The target is a bacterial protein of the single-strand binding protein family.

Target sequence: MQKEMLNINGNLINEVEIKVIKGKDGEVKAANFTLFRKMGKVGEKKKEYINCNVYGEKVEFTKEFEKGDFIHVFGYFKEVKKEDKSYRNFIVKHLNKADKTVNEEEE

Starting nanobody, numbered sequentially rather than by an antibody scheme: EVQLVESGGRLVRTGGSLRLSCAASGDTDSIILYGWFRQAPGKEREVVAEILTGGGDTWHADFVKGRFTISRDNAKNTVYLQMNSLKPEDTAVYYCAADTISPDYETSQHWGQGTQVTVSS

Predicted structure:
Amino acid sequence: MQKEMLNINGNLINEVEIKVIKGKDGEVKAANFTLFRKMGKVGEKKKEYINCNVYGEKVEFTKEFEKGDFIHVFGYFKEVKKEDKSYRNFIVKHLNKADKTVNEEEE
Amino acid sequence: EVQLVESGGRLVRTGGSLRLSCAASGDTDSIILYGWFRQAPGKEREVVAEILTGGGDTWHADFVKGRFTISRDNAKNTVYLQMNSLKPEDTAVYYCAADTISPDYETSQHWGQGTQVTVSS
């Protein structure tokens, strides 16, 4: 089944959590962080919190992130079921700090 | 646990100004977003303005843009709503809200008791 790749811009709301996990071919770096955005039509925008996961060498880019930074991520949502709840994690393939003034139009 | 206490609501005349305050206490380090909401009689609660605790970005509803301004004092865990050019349709109970994030990255929303703002002709 093909994944729908998305571009998302949002504000970093917490400190990036970085850890080393066991992967198939040894240790892999992982970063977790949450973005905040307003989504929808002008005047009807709703807030959204997006939990992001980054793996591998791209984790190094997250070390310079600070709470409040405007961040661009490119990737896909992965649905995760835990107990009786369903969550969505955004699996990041590309990321960078973004300029909020460039993204004032509809997203 | 987070507690929010609003103050400053009162009767004002059309064209007047008013500043609402919201003091946060308890686990305030977990707060990631503050908001002001309002609810007029017979209407649904609606967002007025929101402010991030990190970086300080703000959002204001279109119906208050240019008239109301959300701000906060990080040192005092206090958020404000400056309300200018008040109209009778601004009459409502105004609520302070805070979003918190848990160590498991789950978000929750907390509410104050509300403060009444009444704008007379």
């Amino acid at each position: 089944m093909q994944k729908e790749m998305l571009n998302i811009n949002g504000n970093l709301i917490n400190e990036v959590e970085i850890k080393v996990i066991k992967g198939k071919d040894g240790e892999v770096k992982a970063a977790n962080f949450t973005l905040f955005r307003k989504m929808g039509k002008v005047g009807e925008k709703k807030k959204e919190y997006i939990n992001c996961n980054v793996y591998g060498e791209k984790v190094e880019f997250t070390k310079e992130f600070e709470k409040g930074d405007f961040i661009h991520v490119f990737g896909y949502f992965k649905e995760v079921k835990k107990e009786d709840k369903s969550y969505r994690n955004f699996i990041v393939k590309h990321l960078n700090k973004a300029d909020k003034t460039v993204n004032e139009e509809e997203e | 646990e987070v507690q929010l206490v609003e103050s400053g609501g009162r009767l004002v005349r059309t064209g007047g100004s008013l500043r609402l305050s919201c003091a946060a206490s308890g686990d305030t380090d977990s707060i990631i977003l503050y908001g002001w909401f309002r609810q007029a009689p017979g209407k649904e609660r609606e967002v007025v303005a929101e402010i991030l605790t990190g970086g300080g970005d703000t959002w204001h509803a279109d119906f208050v843009k240019g008239r109301f301004t959300i701000s906060r004092d990080n040192a005092k865990n206090t958020v404000y709503l400056q309300m200018n050019s008040l109209k009778p349709e601004d009459t409502a109970v105004y609520y302070c809200a805070a979003d918190t994030i848990s160590p498991d990255y789950e978000t929750s929303q907390h509410w104050g008791q509300g403060t009444q703002v009444t704008v007379s002709s």

Every structure here is predicted, and every binding outcome is inferred from those structures, not measured.

## Mutant 1: L52→T

Problem: The binder's L52, in CDR2, rests against target N11 and F36. What happens with a smaller, more polar threonine?

Solution: Predicted binding is sharply reduced, so L52 stays. The model cannot place this mutant reliably, which suggests that leucine's hydrophobic contact with target F36 matters.

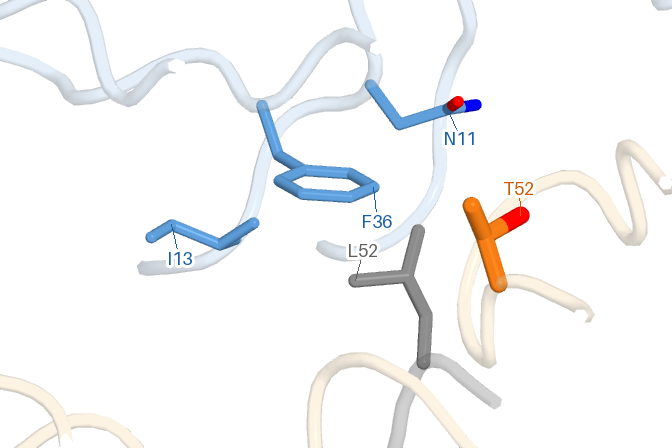
L52→T, with the old side chain in gray, the new one in orange, and target N11, I13 and F36 in blue. In every panel, a dashed line is a polar contact in that particular model; the text counts only contacts that most of the models share.

## Mutant 2: L52→Y

Problem: Can a large aromatic tyrosine take over the contacts of binder L52 with target N11 and F36?

Solution: This mutant is far less likely to bind, by the model, and is dropped. No dependable pose emerges, perhaps because the ring is too bulky for the space leucine fills.

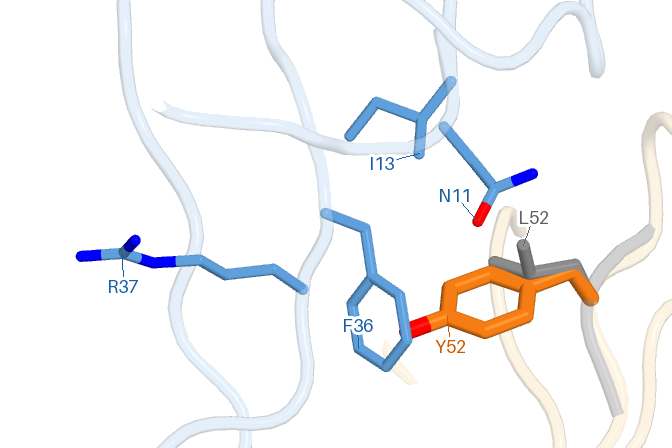
L52→Y laid onto the parent's pose, beside target N11, I13, F36 and R37.

## Mutant 3: Y105→R

Problem: In CDR3, Y105 hydrogen-bonds to target E17 and lies against N32. How does a flexible, positively charged arginine compare?

Solution: The mutant is a better predicted binder and becomes the parent sequence. R105 lies against target N32 and N51, without the bond to E17. Arginine may suit this polar patch, though these contacts do not clearly explain the gain.

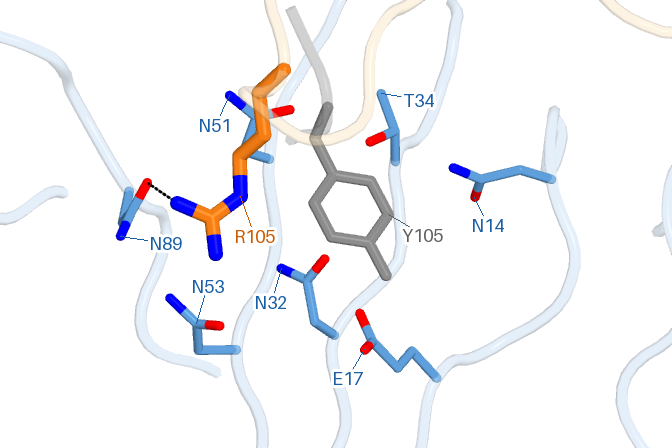
Y105→R among target residues including E17, N32 and N51.

## Mutant 4: I32→V

Problem: I32, in CDR1, touches target I13 and Y49. What follows from trimming it by one carbon to valine?

Solution: Predicted binding is improved, and V32 is carried forward. It keeps the same partners, while binder E106 loses a hydrogen bond to target Y87. The smaller side chain may fit more easily, but the contacts leave the cause open.

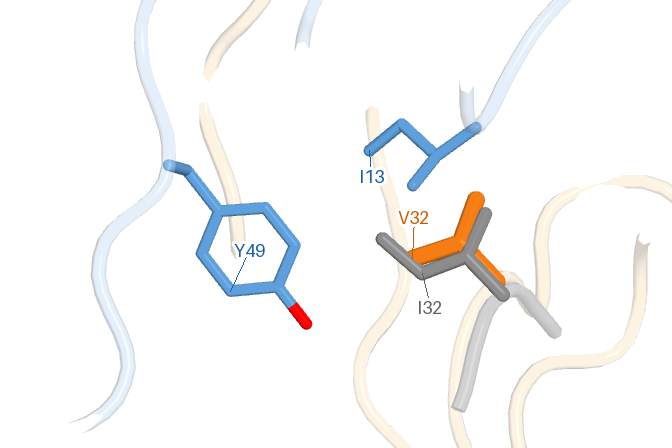
I32→V beside target I13 and Y49.

## Mutant 5: T107→I

Problem: T107, in CDR3, sits against target Y49. Isoleucine is similarly branched but has no hydroxyl. Does that matter?

Solution: By the model, this mutant is more likely to bind, and I107 joins the parent sequence. It still meets target Y49, and a larger nonpolar surface probably suits that ring better.

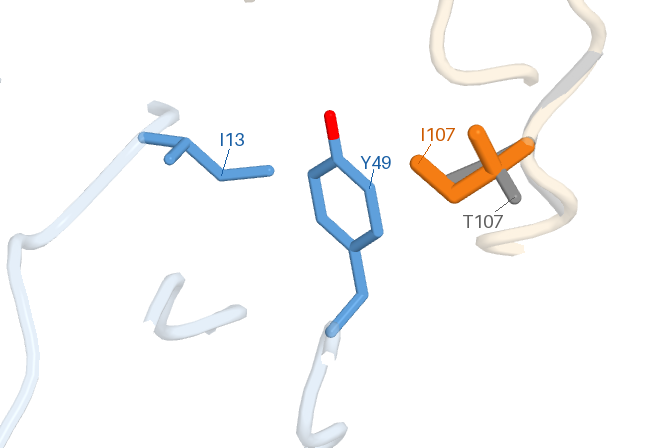
T107→I beside target I13 and Y49.

## Mutant 6: V32→L/L52→Y/G54→D

Problem: Binder V32 touches target I13 and Y49, binder L52 meets target N11 and F36, and G54 in CDR2 grazes target K67 and G68. What if all three grow, with position 54 gaining a negative charge?

Solution: The result is a much poorer predicted binder with no trustworthy pose, and none of the swaps is kept. L52→Y is a suspect because it is damaging alone, but the other two are not tested separately.

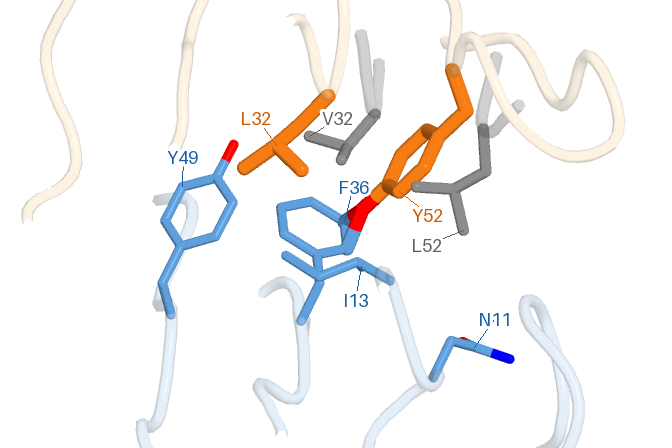
L52→Y and V32→L with target N11, I13, F36 and Y49.

## Mutant 7: L52→V

Problem: Valine is hydrophobic like binder L52, but shorter. How does it fare beside target N11 and F36?

Solution: Predicted binding is reduced, so leucine remains. V52 touches target F36 but no longer N11, against which binder D57 now rests. Taken with threonine and tyrosine, this suggests that the site favors both leucine's size and its nonpolar character.

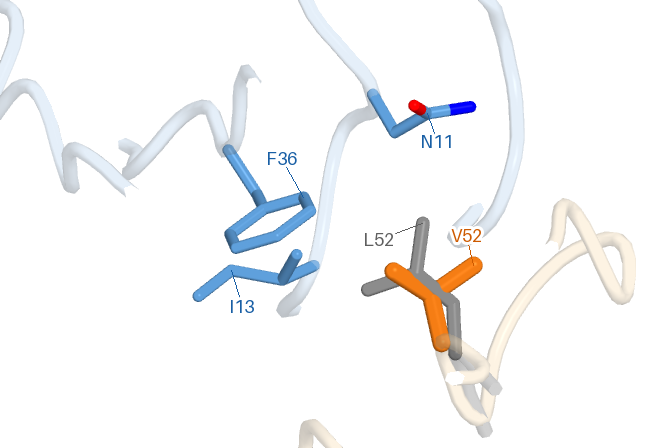
L52→V with target N11, I13 and F36.

## Mutant 8: T53→Q/D99→L/I101→Y

Problem: T53 in CDR2 hydrogen-bonds to target K67. In CDR3, D99 forms a salt bridge with target K47 and both touches and hydrogen-bonds to Y49, while binder I101 meets target T34. What comes of removing the charge and enlarging the other two?

Solution: The model rates this mutant far less likely to bind, and it is set aside. The pose changes: Q53 hydrogen-bonds to target K47, L99 meets target I13 and K67, and Y101 meets target F36 and K38. Losing D99 may remove an anchor, although no swap is isolated here.

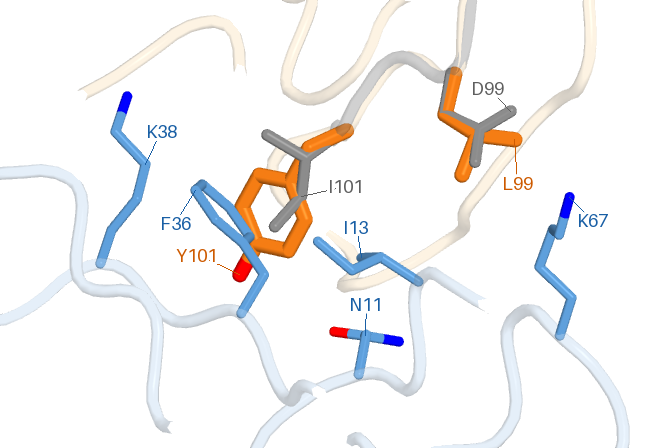
D99→L and I101→Y, with the old binder laid onto the new pose, near target I13, F36, K38 and K67.

## Mutant 9: L33→I

Problem: L33, in CDR1, leans on target F36. What does moving its branch closer to the backbone do?

Solution: It gives a poorer predicted binder, and the parent sequence stands. I33 touches target F36 and Y49, and binder E106 regains its bond to target Y87. However, V32 loses target Y49 and R105 loses target N32, so the new shape may unsettle other contacts.

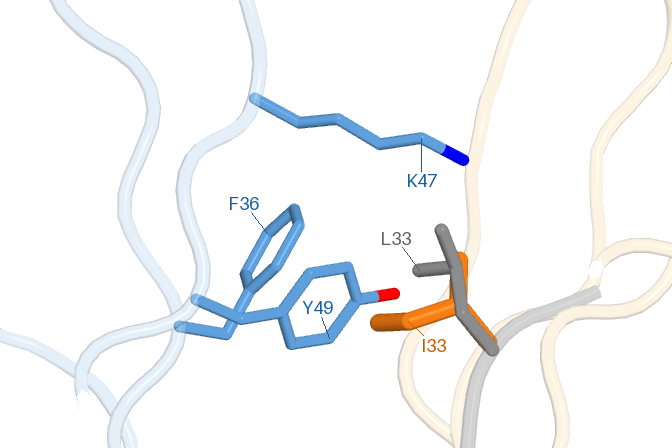
L33→I beside target F36, K47 and Y49.

## Mutant 10: Q109→Y

Problem: Q109, in CDR3, only brushes target K47. What is the effect of an aromatic ring here?

Solution: Predicted binding is essentially unchanged, and Q109 stays. Y109 merely skims target K47 and Y49, so the position probably lies too near the rim to contribute much.

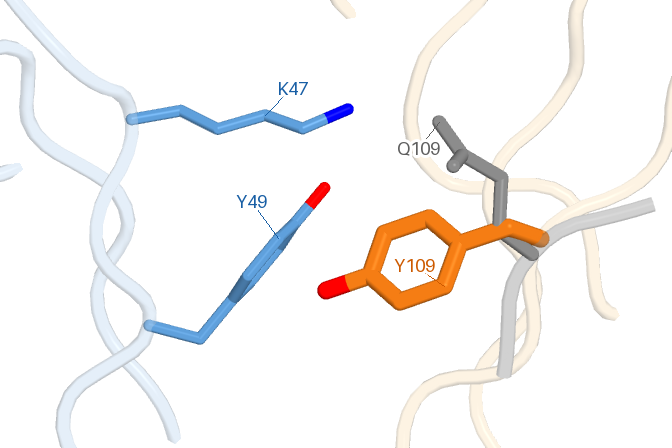
Q109→Y near target K47 and Y49.

## Mutant 11: R105→Y

Problem: In the current parent sequence, R105 forms a salt bridge with target E17 and touches N32. What if tyrosine returns?

Solution: The mutant is about as likely to bind, by the model, so R105 is retained. Y105 hydrogen-bonds to target E17 and touches N32. Arginine's earlier advantage does not reappear, suggesting that it depends on the rest of the sequence.

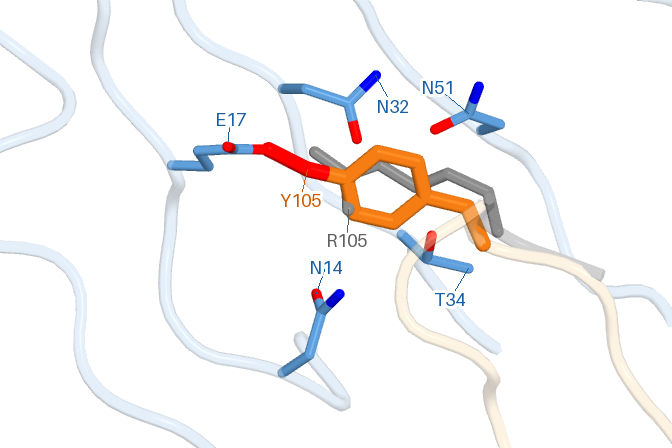
R105→Y among target residues including E17, N32 and N51.

## Mutant 12: L33→Y/G54→A/R105→H

Problem: Binder L33 touches target F36, G54 grazes target K67 and G68, and R105 engages target E17 and N32. How do a phenol ring, a methyl group and an imidazole fare in their respective places?

Solution: Predicted binding is improved, and all three swaps enter the parent sequence. Y33 contacts target F36 and K47, A54 contacts target I13 and K67, and H105 hydrogen-bonds to target N32 while touching N32 and N51. Binder L52 also reaches target I13. Broader packing may outweigh the loss of polar links from binder E50, T53 and R105 to target K47, K67 and E17, respectively. No single swap can take the credit.

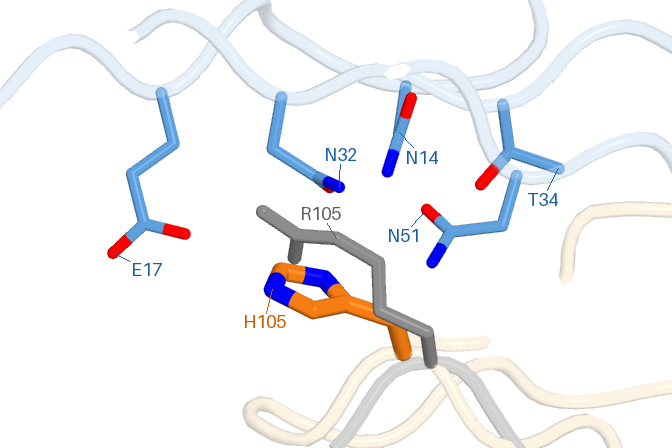
R105→H among target residues including E17, N32 and N51.

## Mutant 13: H105→T

Problem: Binder H105 hydrogen-bonds to target N32 and lies against N32 and N51. How does a small threonine compare?

Solution: It makes a comparable predicted binder, and H105 stays. T105 keeps only the contact with target N51, so the hydrogen bond appears dispensable.

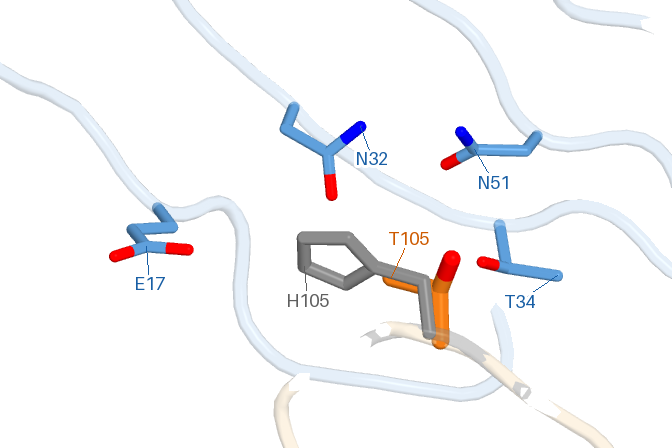
H105→T with target E17, N32, T34 and N51.

## Mutant 14: D57→T

Problem: D57, in CDR2, hydrogen-bonds to target N11 and forms a salt bridge with target K100. What happens with neutral threonine?

Solution: Predicted binding holds about level, and D57 is kept. T57 hardly reaches either partner. Polar bonds may add little here, as often happens where water can replace them.

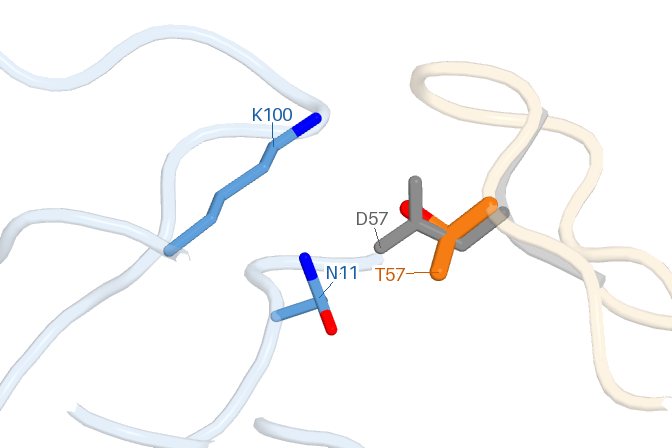
D57→T near target N11 and K100.

## Mutant 15: E50→Y

Problem: E50, in CDR2, forms a salt bridge with target K38. Can tyrosine serve in its place?

Solution: This mutant is a far poorer predicted binder and is discarded. The model finds no convincing pose. Lost charge pairing, added bulk or both could be responsible.

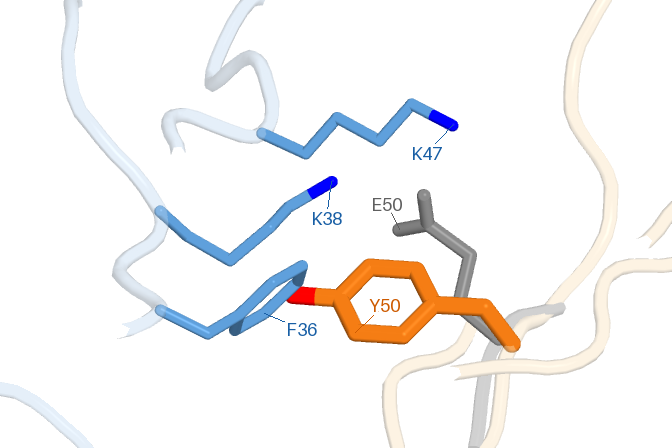
E50→Y laid onto the parent's pose, beside target F36, K38 and K47.

## Mutant 16: I101→L

Problem: I101, in CDR3, rests on target T34. What changes with its isomer leucine?

Solution: The model finds binding about equally likely, so I101 remains. L101 touches target N14 instead, apparently trading one contact for another of similar worth.

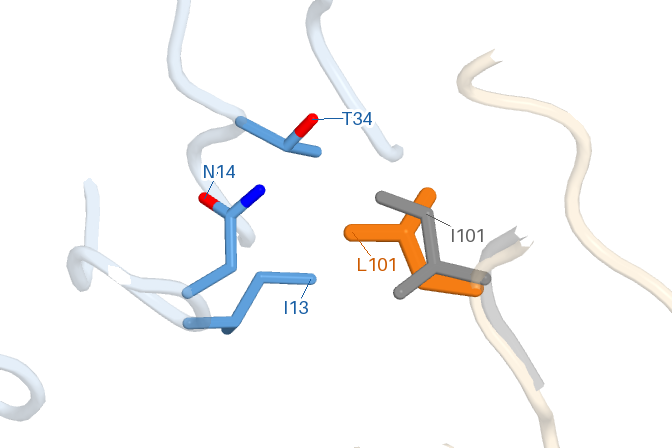
I101→L with target I13, N14 and T34.

## Mutant 17: Y33→D

Problem: Binder Y33 lies against target F36 and K47. What results from exchanging its ring for a short, negatively charged aspartate?

Solution: Predicted binding is greatly reduced, and Y33 stays. D33 forms a salt bridge with target K47, as does binder E50, but position 33 loses target F36 and binder L52 loses target I13. The new charge pairs seemingly cannot repay the lost hydrophobic packing.

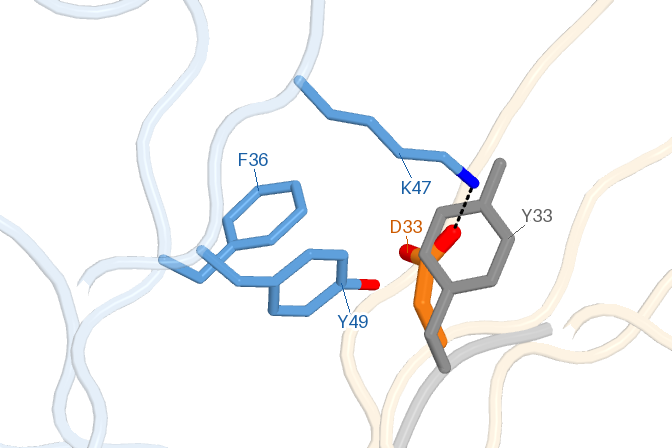
Y33→D beside target F36, K47 and Y49.

## What the predictions favor

The best design overall is mutant 12, which carries I32→V/L33→Y/G54→A/Y105→H/T107→I and is a far better predicted binder than the start.

Its sequence: EVQLVESGGRLVRTGGSLRLSCAASGDTDSIVYYGWFRQAPGKEREVVAEILTAGGDTWHADFVKGRFTISRDNAKNTVYLQMNSLKPEDTAVYYCAADTISPDHEISQHWGQGTQVTVSS

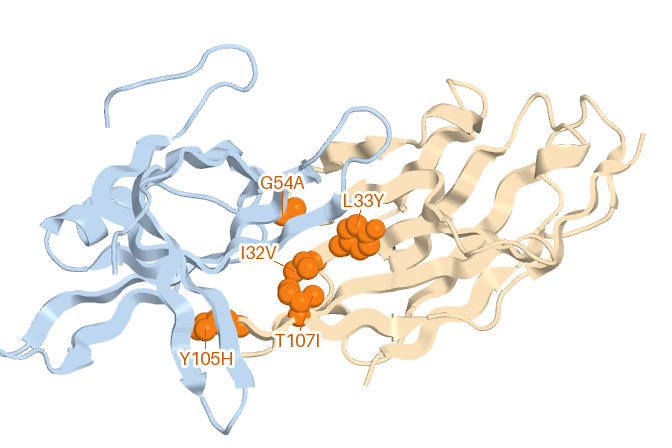
The whole final complex, with the target in pale blue, the binder in pale orange, and side chains that differ from the start as orange spheres.

The predictions favor a binder that covers target I13, F36 and Y49 with well-fitted hydrophobic side chains. On the binder, that means leucine at 52, valine over isoleucine at 32, and isoleucine over threonine at 107. Tyrosine at 33 and alanine at 54 belong to the best combination, though neither is introduced alone. Binder W59 also covers target F36 and K38, but is never varied.

Beside that patch, the model favors acidic binder residues at 50 and 99, facing target K38 and K47, with more direct evidence for E50. Binder positions 57, 101, 105 and 109 tolerate the single swaps tried.

The predictions argue against shrinking or enlarging L52, putting isoleucine or aspartate at 33, and replacing E50 with tyrosine. At position 33, they favor keeping the contact with target F36 over gaining a salt bridge.